The target is a proteinase inhibitor I42 chagasin domain-containing protein from Bacteriovoracales.

Target sequence: MHNLKTIIFAFCFTFTSAVLGADTLKLDGGVFDNVDGSAKIEQVKDGQNKVTINLDNLKPNSLYTVWLVNEKPEMSMTGLGSGNYSFQTDSEGNGTYTATINKGELAKWQVLKVVLHPDGNPKNMKNIKSAATGDLTKVQRAAE

Starting nanobody, numbered sequentially along the chain: EVQLVESGGGLVQAGGSLRLSCVASGILIGNYVIAWYRQPPGNERDWVATIFGKGTYYADSVKGRFTVSRDNAKNTLYLQMNSLEPEDTATYYCWDPFKEIWGQGTLVTVSS

The predicted pose of the binder on its target:
């Protein structure tokens, strides 16, 4: 007498995806007519925000810096990330920039700006131009 | 509406000093970006100096002679110009590169 009952234990690994306050912010060109792109904002480990910027139709082989800006109640700005806050575009005018920012800090800022440096020096502010802008108040960010 | 209004220009002898003012309205100029440009008679506008965030930046031709500063209580940017030379003769403008707004300008004439 054989009663063979196969009990299949479905071992359900529940992966808790870090369900993200991830959001995508559209970036609009300043003086550049065809510049479009996005900033992806993800909550990552320890409540930091990872910001990934992708832009196309920028000026080729050129240097840009990335800034956080408040317009109200008082105008202020700071660089996004570390070092010179900079990236270079390839020969096709495509650029990518990635930075992390401490928990809650991104939430203090209203505007993301990408700035062209025509002379290729991120510390030279001669003839700088706004190349792309995004409204940070429209995205979900890591908060305290 | 955002406006920038320059003042403090005039006639000065070579070696003299002037302080130009740029008064902003419609924005507060806390740590914002504002630039000084100048246009010599019959020439293009030339960059002079920029405040960008917490930093100050100068054209090589004015380093050590010109100083930008800011008074947030008066919503005013200053350009202190020392050791003036005839080549500094120009209309001086403040410029907001993010709003793309120029002031009306203030004339500085440096005589020998």
């Amino acid at each position: 007498m054989h009663n063979l009952k196969t009990i299949i234990f479905a071992f359900c690994f529940t992966f808790t995806s870090a369900v993200l306050g991830a959001d995508t912010l559209k970036l609009d060109g300043g003086v550049f007519d065809n510049v479009d792109g996005s900033a992806k904002i993800e909550q990552v480990k320890d409540g930091q925000n990872k910001v990934t910027i992708n832009l196309d139709n920028l000026k080729p082989n050129s240097l840009y810096t990335v800034w956080l800006v408040n317009e109200k109640p008082e105008m202020s700005m700071t660089g996004l990330g570390s070092g010179n806050y900079s990236f270079q575009t390839d020969s096709e005018g495509n650029g990518t920039y990635t930075a992390t920012i401490n928990k809650g800090e991104l939430a203090k800022w209203q505007v993301l700006k990408v700035v062209l440096h025509p002379d290729g020096n991120p510390k030279n502010m001669k003839n700088i131009k706004s190349a792309a802008t995004g409204d940070l108040t429209k995205v979900q960010r890591a908060a305290e | 509406e955002v406006q920038l209004v320059e003042s403090g220009g005039g006639l000065v002898q070579a070696g003299g000093s002037l302080r130009l003012s740029c008064v902003a309205s419609g924005i507060l100029i806390g740590n914002y970006v504002i630039a000084w440009y100048r246009q010599p008679p019959g020439n293009e506008r030339d960059w002079v100096a920029t405040i960008f965030g917490k930093g100050t930046y100068y054209a090589d031709s004015v380093k050590g002679r010109f100083t930008v500063s800011r008074d947030n209580a008066k919503n005013t940017l200053y350009l202190q110009m020392n050791s003036l030379e005839p080549e500094d003769t120009a209309t001086y403008y403040c410029w907001d590169p993010f709003k793309e707004i120029w002031g009306q300008g203030t004339l500085v004439t440096v005589s020998s």

Every structure here is predicted, and every binding outcome is inferred from those structures rather than measured.

The first variant combines Y32W in the binder's CDR1 with F52N in CDR2. Y32 rests against target M75, and F52 against target W67, M77 and M125. The variant is expected to be a much weaker binder and cannot be placed reliably on the target. A small, polar asparagine probably suits that hydrophobic patch poorly, but either replacement could be responsible. The starting sequence remains the working design.

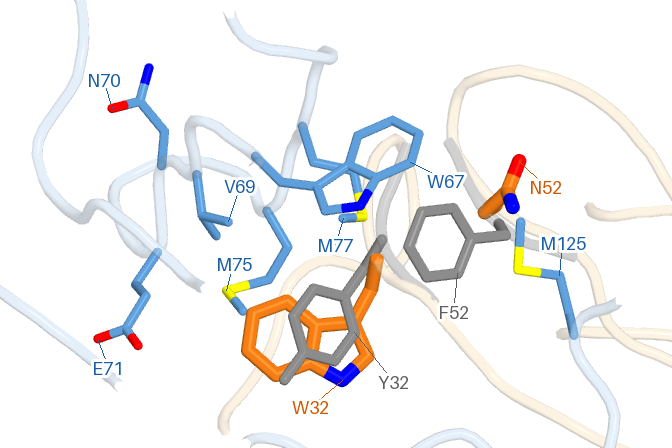
F52N and Y32W are overlaid on the earlier pose, with old side chains in gray, new ones in orange and target residues, including W67, M75, M77 and M125, in blue. Here and below, any dashes link polar atoms that lie close in one sampled model; the text follows the consensus of the predictions, so the two can differ.

I34L alters a CDR1 residue that has no consistent contact with the target. It comes out ahead in the prediction and enters the working design. Leucine makes no consistent contact either, so the contacts do not explain the gain; its different branching may adjust how the loop is supported.

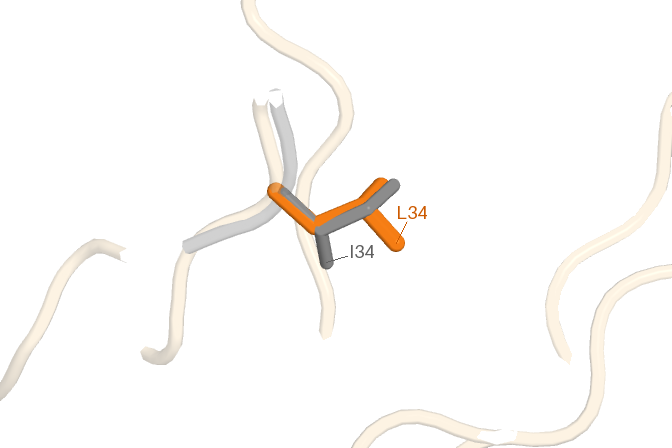
I34L is shown with no target residue near enough to draw.

In CDR3, F98M replaces a ring that lies against target M77, K113 and V115. The replacement is expected to hurt and is set aside. Methionine keeps those neighbors and adds a backbone hydrogen bond to target K113. Elsewhere, binder Y32 and E100 gain contacts, while binder W47 loses target M125 and binder Y57 loses target K123. The losses on that side of the interface may outweigh the gains.

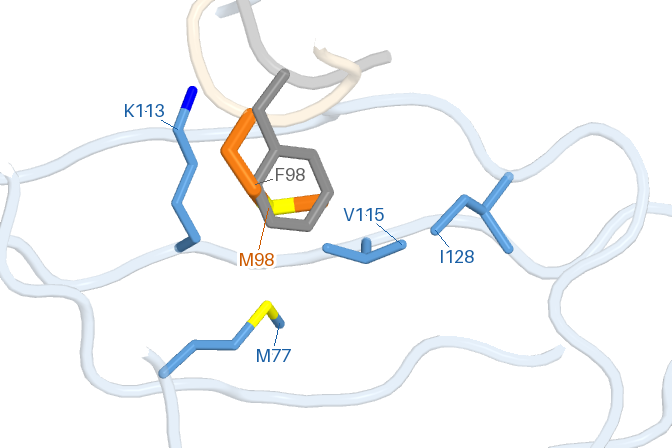
F98M is shown among target M77, K113, V115 and I128.

K99R exchanges one positive side chain for another in CDR3, where lysine forms a salt bridge with target E71. This is predicted to destabilize the complex greatly, so K99 stays. Arginine preserves the bridge and binder F98 gains contacts, but binder W47 and Y57 again lose target M125 and K123, respectively. The broader charged group may shift the binder, though the contacts hardly account for so large a penalty.

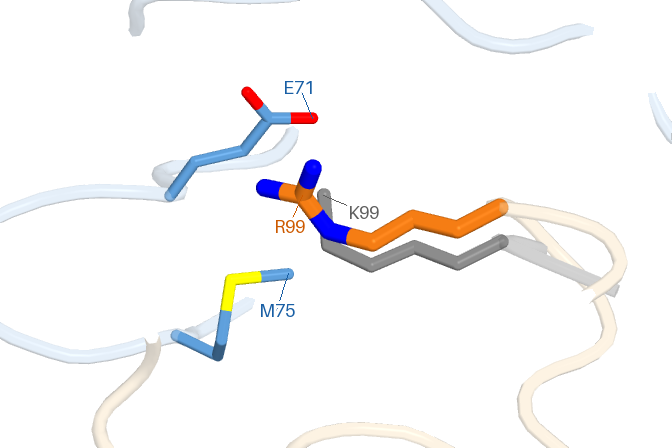
K99R appears beside target E71 and M75.

Y32S puts a small polar residue in place of the CDR1 ring that touches target M75. The variant comes out behind in the prediction, and Y32 is retained. Serine still reaches target M75, but probably covers the methionine less fully than a flat aromatic face does.

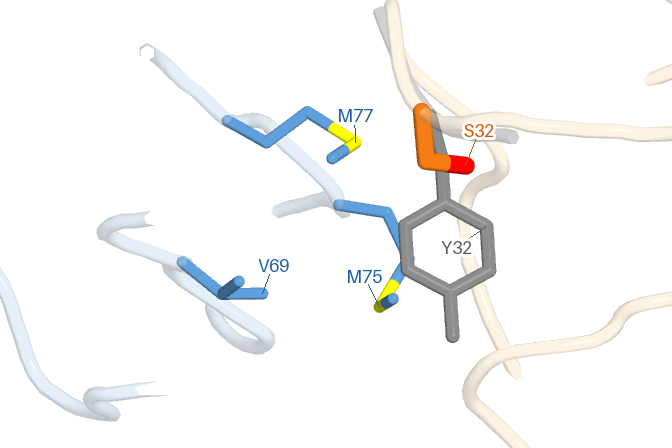
Y32S is shown with target V69, M75 and M77.

The next variant pairs Y57W in CDR2 with F98M. Y57 touches target K123 and M125, while F98 touches target M77, K113 and V115. Together the replacements are expected to help, and both are carried forward. W57 lies against target N124 and M125 and hydrogen-bonds to that asparagine, while M98 keeps the ring's neighbors and again makes a backbone hydrogen bond to target K113. Since F98M alone falls behind on the same background, Y57W makes the difference, plausibly because its indole offers both a broad surface and a hydrogen-bond donor. Whether W57 needs M98 is untested.

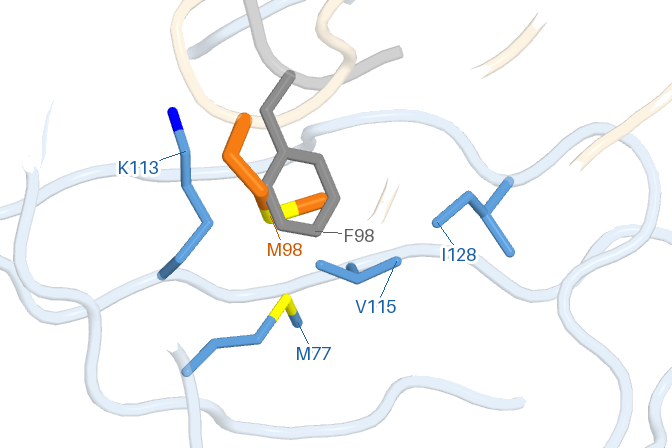
The F98M half of the pair is shown with target M77, K113, V115 and I128.

F52L and K99H are tried together. F52 sits against target W67, M77 and M125, and K99 touches target M75 while forming its salt bridge with target E71. The result is expected to be a weaker binder, and neither replacement is kept. L52 retains target W67 and M77 but no longer reaches target M125. H99 holds target E71 through a hydrogen bond instead of a salt bridge, and binder E100 loses its hydrogen bond to target S130. Leucine's shorter reach and histidine's mostly neutral ring could each contribute.

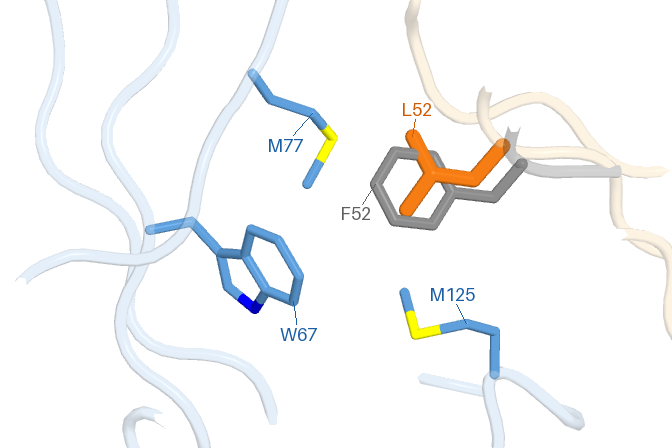
F52L is shown facing target W67, M77 and M125.

G30Y adds a large side chain in CDR1, where glycine only grazes target E74 and M75. It is predicted to stabilize the complex and joins the working design. Y30 itself finds no lasting partner, but contacts around it rearrange: binder V2 and A24 now meet target M75, binder I27 moves from target M75 to P73, and binder L28 and T50 give up interactions. Replacing a flexible glycine may favor a loop shape that fits the target better.

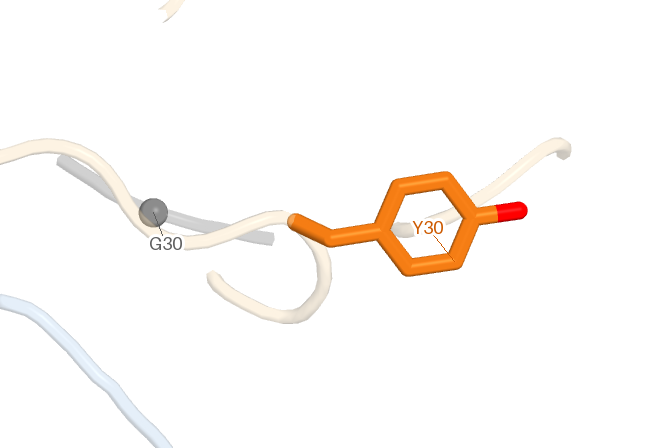
G30Y is shown with the old binder overlaid on the new pose and no target residue within drawing range.

F52W with K99R enlarges both the ring touching target W67, M77 and M125 and the side chain paired with target E71. This variant comes out far behind in the prediction and is dropped. No dependable binding arrangement emerges, so new contacts cannot be read. K99R has already fared badly alone, but this pair does not reveal tryptophan's share.

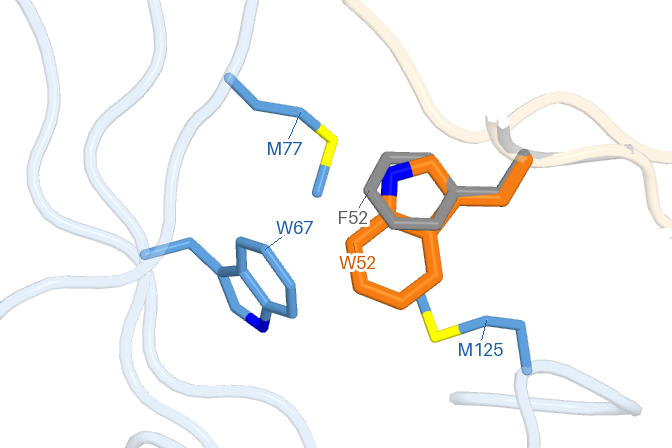
F52W is overlaid on the earlier pose beside target W67, M77 and M125.

I27K and Y30K place two lysines in CDR1. I27 touches target P73 and E74 and makes backbone-to-backbone hydrogen bonds with target P73 and M75, whereas Y30 has no regular partner. The variant is expected to be a stronger binder and becomes the working design. K27 keeps the backbone bonds and the contact with target E74, and K30 remains unengaged. Binder V2 loses target M75, and binder K99 loses its salt bridge with target E71. Extra positive charge may complement this acidic target loop, but no new salt bridge appears, and neither lysine can be credited separately.

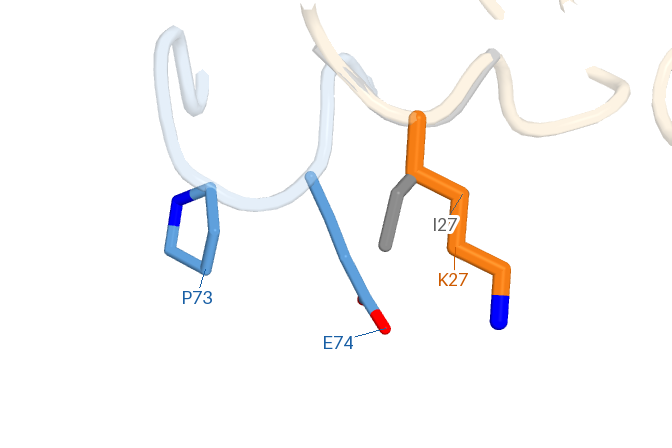
I27K appears next to target P73 and E74.

G26Y and K99Y introduce tyrosines into CDR1 and CDR3. G26 just brushes target P73 and M75, while K99 lies along target E71 and M75 and hydrogen-bonds to the glutamate's backbone. The pair is predicted to destabilize the complex severely and is not adopted. Both rings touch target M75, and Y99 still meets target E71, though without the hydrogen bond. Binder K27 loses its backbone bonds to target P73 and M75, and binder A24 loses target M75, suggesting that added bulk at one or both sites pushes the loops out of alignment.

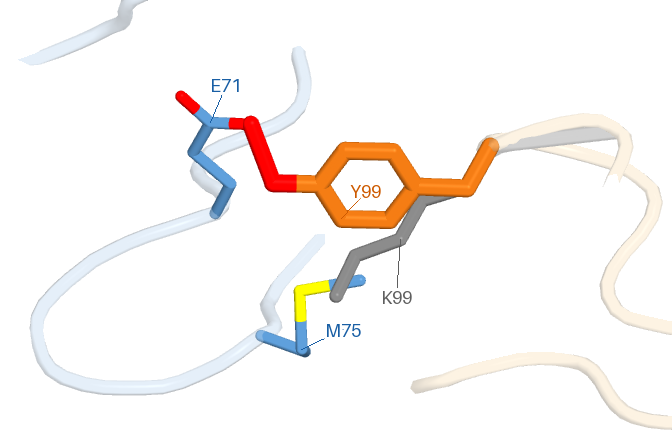
K99Y is shown with target E71 and M75.

F52E substitutes an acid for the ring held among target W67, M77 and M125. It is expected to hurt a great deal, so F52 stays. The prediction settles on no trustworthy placement, probably because burying a carboxylate against tryptophan and methionines strips away its water without supplying an opposite charge.

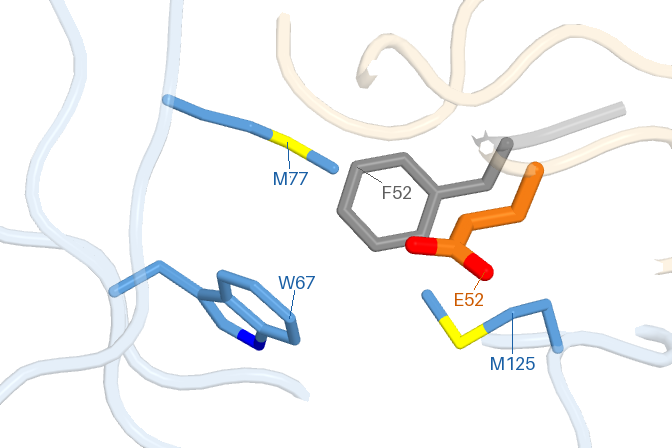
F52E is shown with target W67, M77 and M125.

F52W now appears on its own, replacing the same ring against target W67, M77 and M125. A much weaker binder is expected, and the working design is unchanged. Tryptophan keeps these partners and also reaches target V69 and K113, but the backbone hydrogen bond between binder N31 and target M77 disappears. The larger ring may wedge the backbones apart, so touching more residues need not mean fitting better.

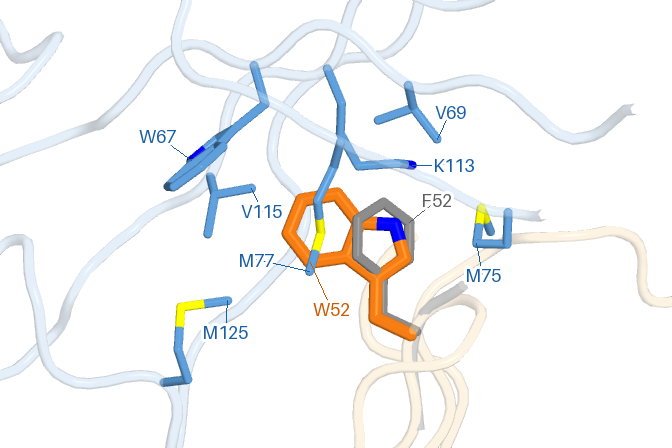
F52W is shown near target W67, V69, M77, K113 and M125, with the old binder overlaid on the new pose.

Y32M swaps the CDR1 tyrosine touching target M75 and S76 for a flexible hydrophobic chain. The prediction puts it far behind, and it is discarded. With no reliable model of the complex, the cause is uncertain. Taken with Y32S, the result suggests that tyrosine's shape, and perhaps its hydroxyl, matters more here than hydrophobicity alone.

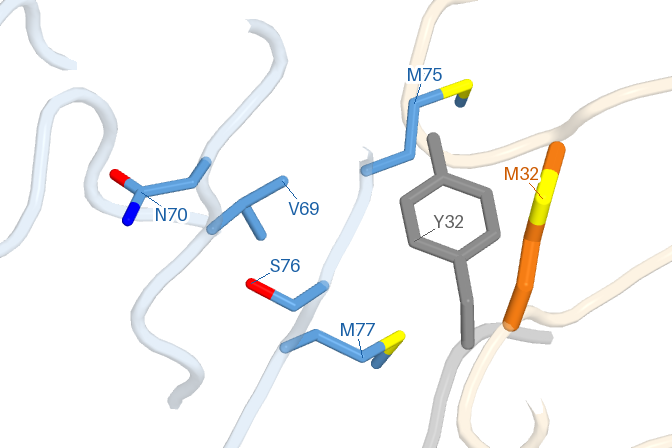
Y32M is shown among target V69, N70, M75, S76 and M77.

T50A trims a CDR2 side chain that touches target M125. The variant comes out about level in the prediction, and T50 is kept. Alanine maintains that contact, suggesting that threonine's hydroxyl is dispensable. Binder Y32 gains target V69 and binder K99 regains its salt bridge with target E71, while binder A24 loses a contact and binder K27 and I29 lose backbone bonding to the target. These shifts may roughly cancel.

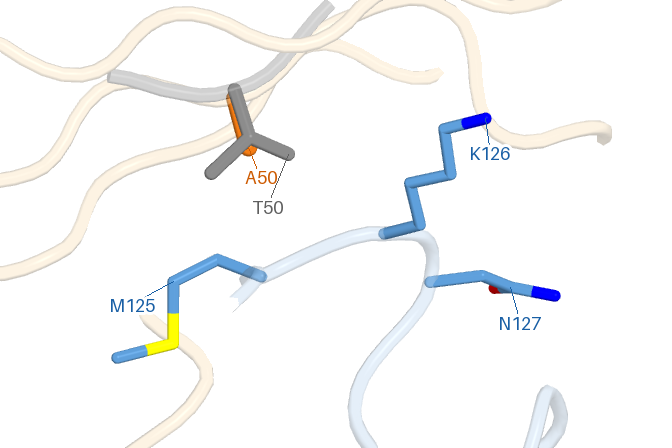
T50A appears beside target M125, K126 and N127.

The best design overall carries I27K, G30K, I34L, Y57W and F98M, with position 30 having passed through tyrosine. It is expected to be a much stronger binder than the starting nanobody, and its interface is modelled with confidence.

Final sequence: EVQLVESGGGLVQAGGSLRLSCVASGKLIKNYVLAWYRQPPGNERDWVATIFGKGTWYADSVKGRFTVSRDNAKNTLYLQMNSLEPEDTATYYCWDPMKEIWGQGTLVTVSS

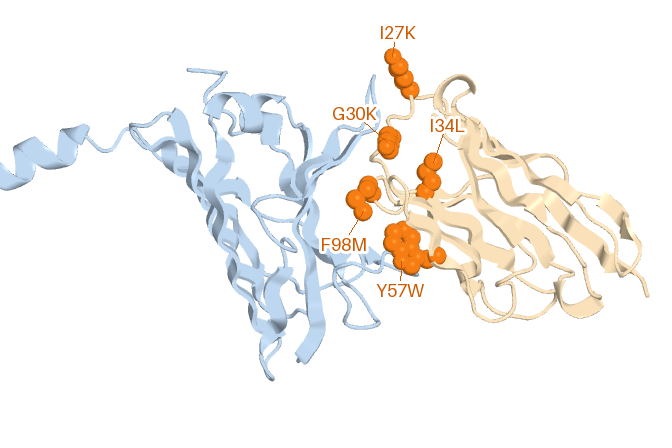
The whole final complex shows the target in pale blue and the binder in pale orange, with side chains that differ from the start as orange spheres.

The predictions favor a binder that covers target M75, M77 and M125 with closely fitted side chains. At binder position 52, phenylalanine fares best against target W67, M77 and M125, and at position 32, tyrosine fares best against target M75. Tryptophan at 57 supplies both surface and a hydrogen bond at target N124. Methionine at 98 lies against target V69, M77, K113 and V115, but is favored only in the company of W57. Lysine is preferred at 99, beside target E71, even over arginine.

The predictions also favor a CDR1 whose backbone, at binder positions 27, 29 and 31, hydrogen-bonds along target P73, M75 and M77, with leucine at 34 and the lysine pair at 27 and 30 perhaps helping indirectly. They argue against an acid or a larger ring at 52, against removing the ring at 32, and against tyrosines at 26 and 99 together. Added bulk that costs CDR1 its backbone bonds is predicted to be a poor trade, even when it brings new contacts.